Designing a helical minibinder against a Chitinimonas DUF7793 domain

The site on this DUF7793 domain-containing protein from Chitinimonas posed a problem of mixed chemistry: a largely hydrophobic helical surface, bordered by charged and polar groups. A binder had to cover the greasy part while accommodating its edges. All structures and binding effects here were computed, and none was measured.

Target sequence: MQNTPYPLVWLGDEGILRIDYGRNPRIDLAAISSANAQHRALSLTPRPVLIRGEGTLTSTSEAEAFSISAPVCAITTAVALMQPNLAARLAVKLYLIYHRPPYPCQAFDDEAQALAWLSQYLPAMPENTAGG

Starting binder: QQEYSTEEMIDLVEALLTAQGMPEQARKIAQLLRSVLQQEDGEDFEEFYRYFERFLRRLMREHRRALEEEEEED

Predicted complex (target, then binder):
């Protein structure tokens, strides 16, 4: 039974859900399930998601299947995947062709551009009215 | 002596996806892989090649599992 401290999941100030899988991430079913549970705890309103990791990204077939399953789709309006190198970019292209996710999904190598693109999929109603 | 060319591996990916009932994905993925392998970027190609090998092994595993399920149902 493996306890893993990542992924780190938080809601950005602009309402974009952030997921950081860490360095050289291996995204298995446990990791993406943890991210989904943390996302649900932060917002039941569907939100755009920025996914990042540093270095080489790998994923298991089970995690990829989960990424297009009902638990993910129910709370996701769009996904931006940070892809800093050619291998990551090609892996995302294969993923998109093979799985055809039902939400808008796009790879980026510039975080500011990814966030700008994701802003189109924010919910219309303000949700955060509580202060610290 | 046992050397599978990259084109042979791409053909195998295309055949496996077609056998799984995904002929459109098979054609698009094969096309993507061929276009990538005609590029001159050797370093990025090596990382992608490792990912491609894992993808192929996944398809082979899924194909074996599908055949086993057919035998069990019968």
């Amino acid at each position: 039974m493996q306890n893993t401290p990542y992924p780190l999941v938080w809601l950005g100030d602009e309402g974009i859900l952030r997921i950081d899988y860490g360095r050289n991430p291996r995204i298995d079913l446990a990791a993406i399930s943890s991210a989904n549970a943390q996302h649900r705890a932060l917002s039941l309103t569907p939100r755009p998601v920025l996914i990042r990791g540093e270095g080489t990204l790998t994923s298991t077939s089970e995690a990829e299947a989960f990424s297009i399953s009902a638990p993910v789709c129910a709370i996701t309006t769009a996904v931006a995947l940070m892809q800093p190198n050619l291998a990551a970019r090609l892996a995302v292209k294969l993923y998109l062709i093979y799985h055809r996710p039902p939400y808008p999904c796009q790879a980026f190598d510039d975080e500011a551009q990814a966030l700008a693109w994701l802003s189109q999929y924010l919910p219309a109603m303000p949700e955060n009215t509580a202060g610290g | 002596q046992q050397e599978y060319s990259t084109e042979e591996m791409i053909d195998l990916v295309e055949a496996l996806l077609t056998a799984q009932g995904m002929p459109e994905q098979a054609r698009k993925i094969a096309q993507l892989l061929r276009s990538v392998l005609q590029q001159e970027d050797g370093e990025d190609f090596e990382e992608f090649y490792r990912y491609f090998e894992r993808f192929l092994r996944r398809l082979m595993r899924e194909h074996r599992r599908a055949l086993e399920e057919e035998e069990e149902e019968d």

Residues belong to the binder unless labelled as the target's. In the starting model, helices 2 and 3 lay along the target's L86, A87, L90, A91, K93, L94, I97 and Y98. L17 on helix 1 also reached target Y98.

The first mutant combined L17→Y, Q20→L and R58→L. L17 had rested on target Y98 and Q20 had grazed it, while R58 lay against target S61 and formed a salt bridge with target E64. The replacements were expected to weaken the complex greatly. No reliable pose emerged, so the lost salt bridge was only one possible cause.

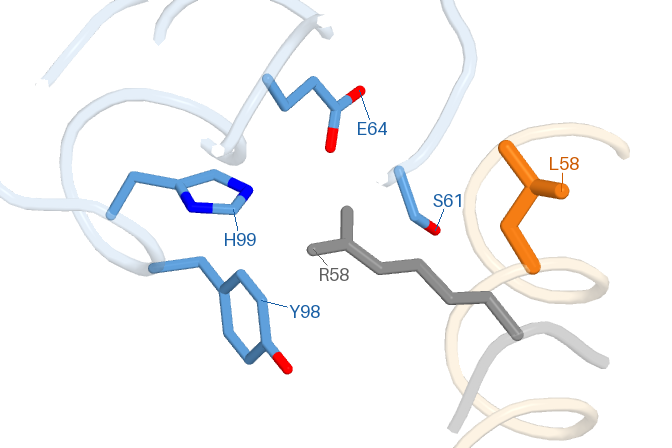
R58→L near target S61, E64 and Y98, with the old side chain gray, the new one orange and target residues blue. In every panel, a dashed line is a polar contact in that particular model; the text counts only contacts that most of the models share.

K28→E, L32→F and L59→V came next. K28 had touched target I97, L32 target K93 and L94, and L59 target Y98. This mutant was thought better able to bind, and became the best design so far. E28 formed a salt bridge with target R100, F32 extended its reach to target L90 and I97, and V59 made no lasting contact. Complementary charge and broader hydrophobic cover probably both contributed.

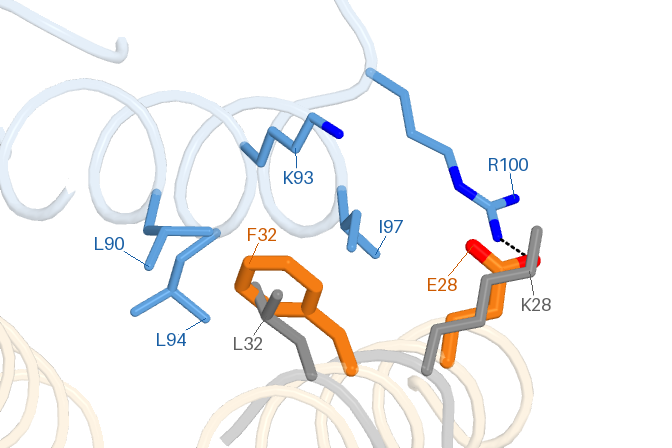
L32→F and K28→E with target L90, K93, L94, I97 and R100.

Binding was then modelled for E24→Q, E28→N, D41→I and F55→L. Both glutamates had paired with target R100, D41 had no stable partner, and F55 covered target L94 and Y98. The set hurt predicted binding and was dropped. L55 kept the same partners and I41 reached target L86, but both salt bridges vanished, the likeliest cost.

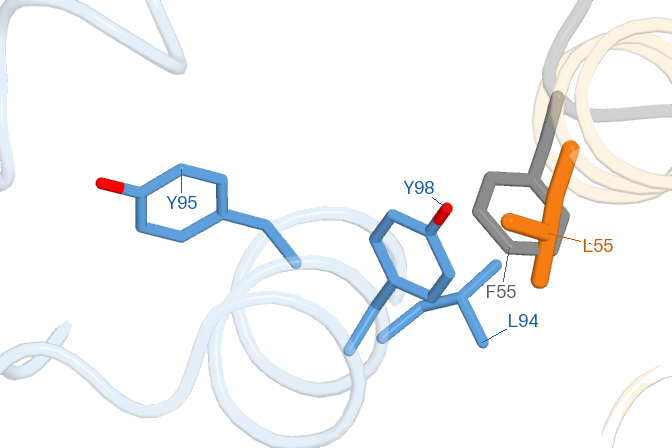
F55→L beside target L94, Y95 and Y98.

Another mutant carried L17→V, M22→K, Q39→V and E69→A. L17 and M22 had leaned on target Y98, while the other two made no regular contact. These replacements were expected to strengthen the complex and were kept. V17 still met target Y98, K22 only brushed it, and Q20 now lay against it and donated or accepted a hydrogen bond. The smaller valine may have let Q20 settle closer.

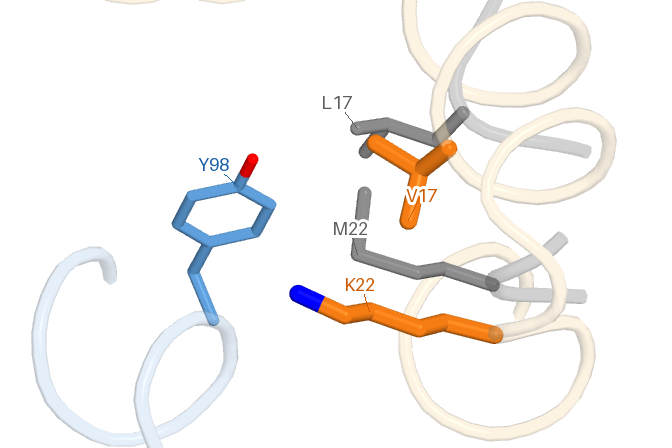
L17→V and M22→K around target Y98.

D11→E, E40→L and Y51→V followed. Of the old residues, only Y51 had consistently touched the target, at its A87, A88 and A91. The mutant was thought better able to bind, and became the best design so far. Loop residue L40 reached target L90, V51 retained only target A91, and E11 stayed out of contact. Replacing a charge with leucine beside a hydrophobic surface plausibly helped.

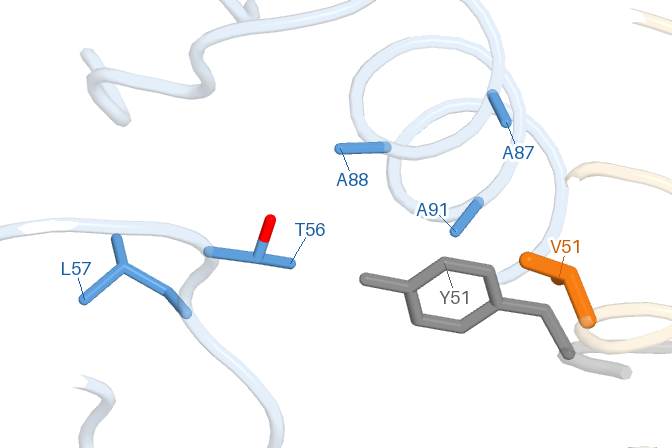
Y51→V near target A87, A88 and A91.

F55→E, V59→A and E62→I were evaluated together on helix 3. F55 had covered target L94 and Y98, V59 had skimmed that tyrosine, and E62 had hydrogen-bonded to it. Predicted binding fell sharply. A59 met target Y98, but E55 touched only target A91, I62 lost the hydrogen bond, and L40 and V51 disengaged. A carboxylate was probably a poor substitute for a ring against hydrophobic neighbors.

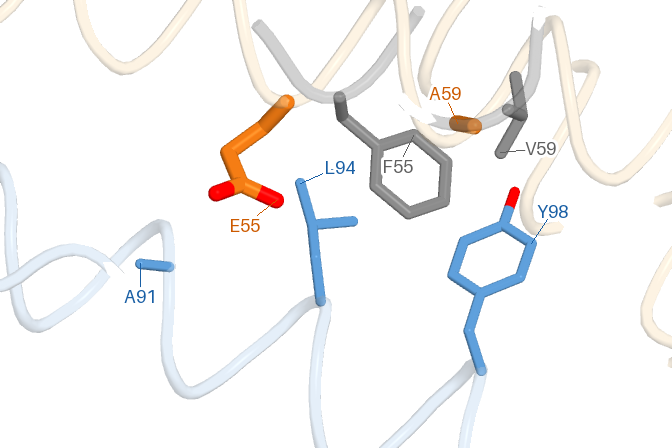
F55→E and V59→A with target A91, L94 and Y98.

In the E24→W, E28→S and I29→E mutant, the replaced residues had respectively grazed target R100, paired with it, and nestled among target L94, I97 and Y98. The complex was expected to be far weaker. The model found no dependable pose, though charge in the hydrophobic seat of I29 and loss of the salt bridge were reasonable suspects.

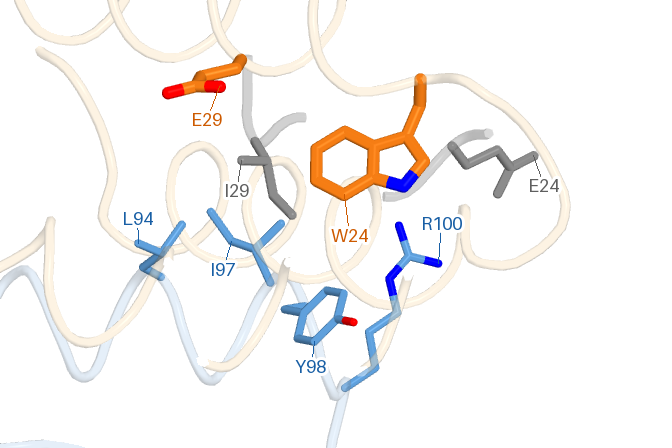
I29→E and E24→W, overlaid on the earlier pose, with target L94, I97, Y98 and R100.

Q25→D, E28→M and L40→I altered two partners of target R100 and, at position 40, one of target L90. This mutant was thought much less able to bind. D25 took over the salt bridge, M28 rested on target I97, I40 moved to target L86, and I29 lost target L94. An acid somewhere near the arginine was apparently not enough to offset the rearranged packing.

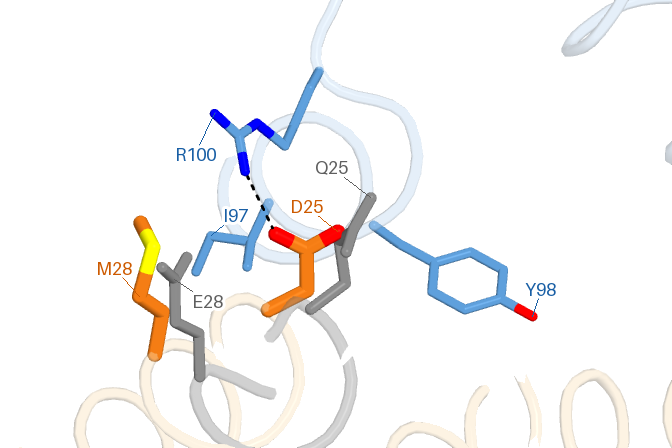
Q25→D and E28→M near target I97, Y98 and R100.

Binding was computed for Q20→W, E24→D, V36→M and V51→W. The old residues had met target Y98, R100 (faintly), L90 and A91, respectively. The combination badly hurt predicted binding. W20 lost the hydrogen bond, D24 and M36 kept their partners, and W51 spread across target T56, T58, A87, A88 and A91. These broader contacts did not explain the decline, although the added bulk may have fitted poorly.

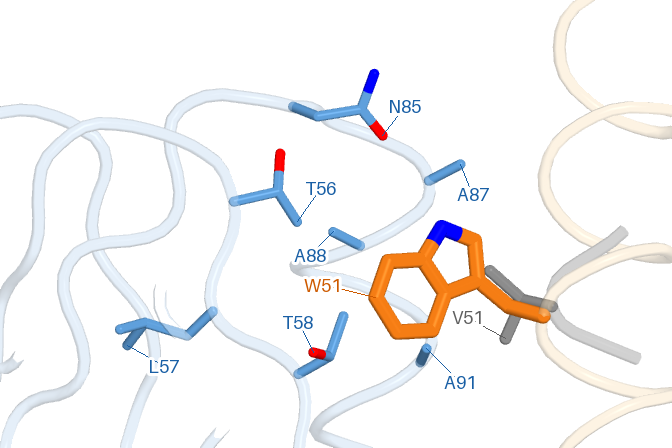
V51→W with target T56, T58, A87, A88 and A91.

L33→F, E62→F and R65→L changed two residues without stable partners and E62, which had hydrogen-bonded to target Y98. They were expected to weaken the complex greatly. F33 reached target L94, F62 lay against target S61 and Y98, L65 remained free, and D44 left target L86. The extra packing may not have repaid the lost hydrogen bond.

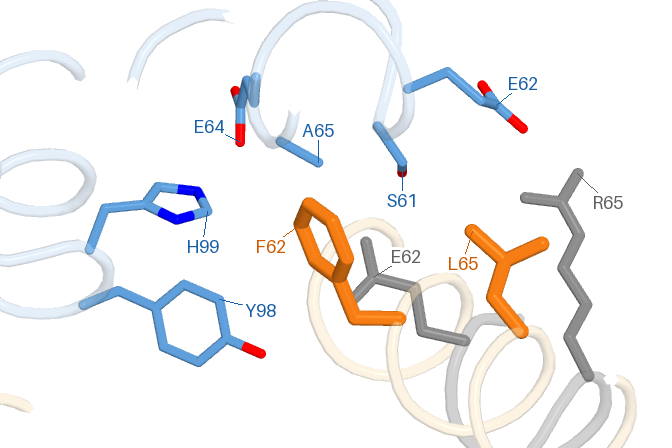
E62→F and R65→L near target S61, E64 and Y98.

The next mutant held I29→Q, E47→F, R58→M and E62→W. I29 had sat among target L94, I97 and Y98, and E47 had brushed target N85 and A87. R58 had bound target E64 and the backbone of target S59, and E62 had bonded to target Y98. It was thought far less able to bind. The pose shifted: F47 met target T56, T58, A87 and A88, M58 reached target Y98, Q29 kept only glancing contacts, and W62 had none. Removing hydrophobic and polar anchors together probably let the binder slide.

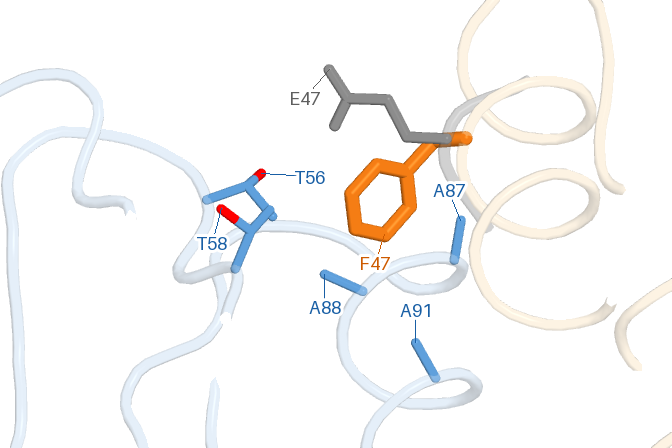
E47→F with target T56, T58, A87 and A88, the old binder overlaid on the new pose.

Q20→L, E28→Q and R65→E were modelled together. Q20 had bonded to target Y98, E28 had paired with target R100, and R65 had no regular partner. Predicted binding suffered severely, with no trustworthy pose. Neutralizing E28 may have contributed, but its effect was not isolated.

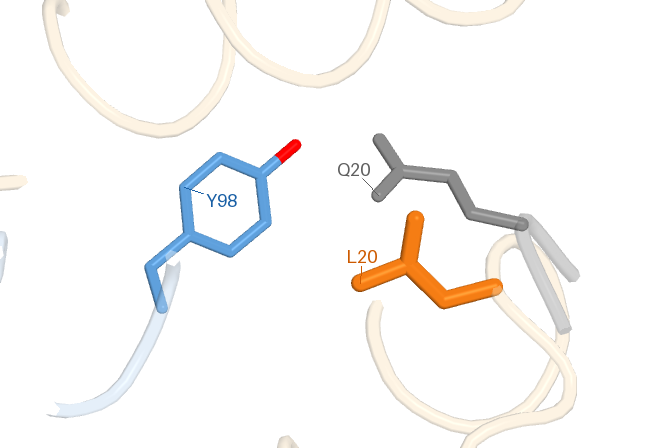
Q20→L beside target Y98, overlaid on the earlier pose.

E28→D, I29→W and F55→V replaced the partner of target R100 and two residues flanking target L94 and Y98. A far weaker complex was expected, and the binder could not be placed with confidence. The charge survived, so shorter reach or badly matched hydrophobic volumes may have been responsible.

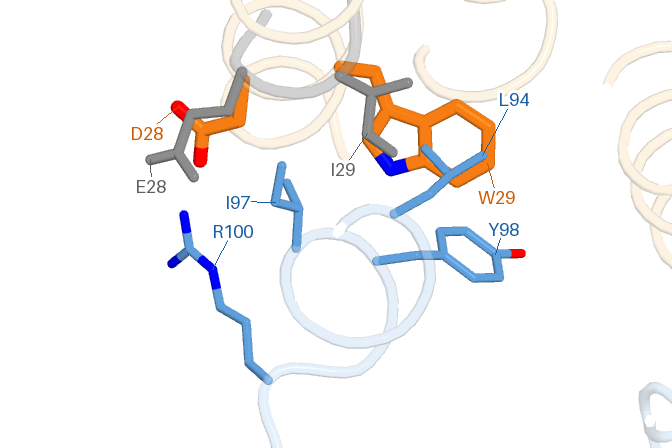
I29→W and E28→D, overlaid on the earlier pose, with target L94, I97, Y98 and R100.

Among Q1→N, Q20→L and V39→E, only position 20 had engaged the target, at its Y98. The mutant was thought about as able to bind, and was not adopted. L20 merely grazed the tyrosine, N1 and E39 stayed free, and E28 gained contact with target I97. The Q20 hydrogen bond thus seemed dispensable, pointing to the accompanying replacements in the earlier Q20→L mutants.

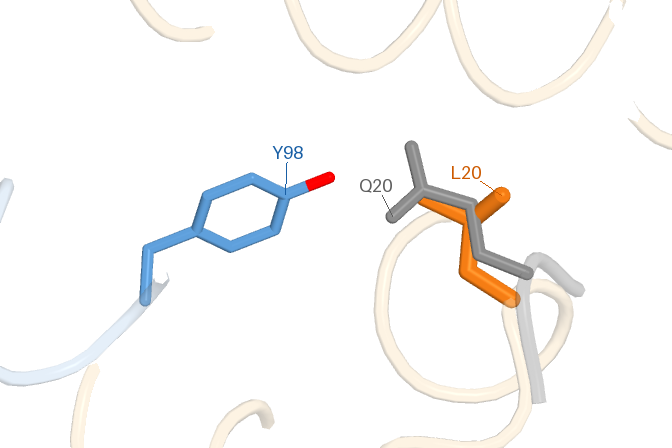
Q20→L next to target Y98.

Binding was evaluated for E28→Y, E47→W, F48→Y and R58→L. E28 and R58 had formed salt bridges with target R100 and E64, E47 had skimmed target N85 and A87, and F48 had touched target L90. The set greatly hurt predicted binding and left the pose unresolved. Losing both salt bridges while adding bulk was a plausible cause.

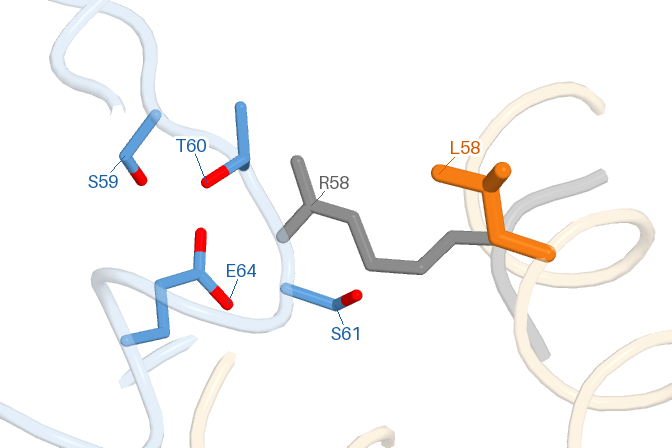
R58→L, overlaid on the earlier pose, with target S59, T60, S61 and E64.

F32→V, D44→E and F55→K were also combined. F32 had spanned target L90, K93, L94 and I97, D44 had touched target L86, and F55 had covered target L94 and Y98. The complex was expected to weaken greatly. V32 kept only target K93 and L94, E44 held its partner, and K55 turned toward target E64 and the backbone of target S59. Its new polar bonds apparently could not replace the lost aromatic cover.

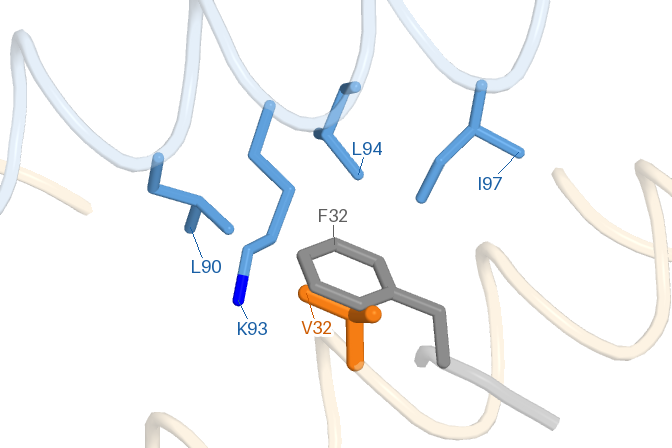
F32→V against target L90, K93, L94 and I97.

The best design overall was the fifth mutant, carrying D11→E, L17→V, M22→K, K28→E, L32→F, Q39→V, E40→L, Y51→V, L59→V and E69→A. It was predicted to bind far better than the starting binder, with a confidently modelled interface.

Final binder: QQEYSTEEMIELVEALVTAQGKPEQAREIAQFLRSVLQVLDGEDFEEFYRVFERFLRRVMREHRRALEAEEEED

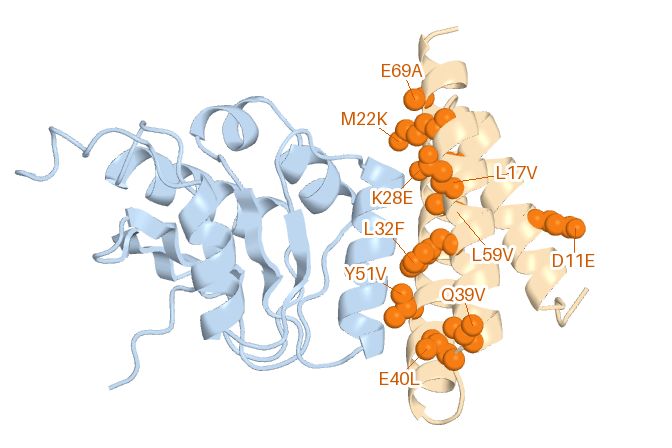
The whole final complex, with the target pale blue, the binder pale orange and the changed side chains as orange spheres.

Because replacements always came in groups, preferences at single positions remain inferences. The predictions favored hydrophobic cover over target L90, L94, I97 and Y98: isoleucine at 29 and phenylalanine at 32 and 55, supported by V17, V36, L40 and F48, with a compact valine at 51 facing target A91. At the edges they favored glutamate at 28 for target R100, arginine at 58 for target E64, and glutamate at 62 for target Y98, while position 20 accepted glutamine or leucine. They argued against charge at 29 or 55, shrinking either central phenylalanine, giving up the edge salt bridges, and adding large aromatics merely to gain contact.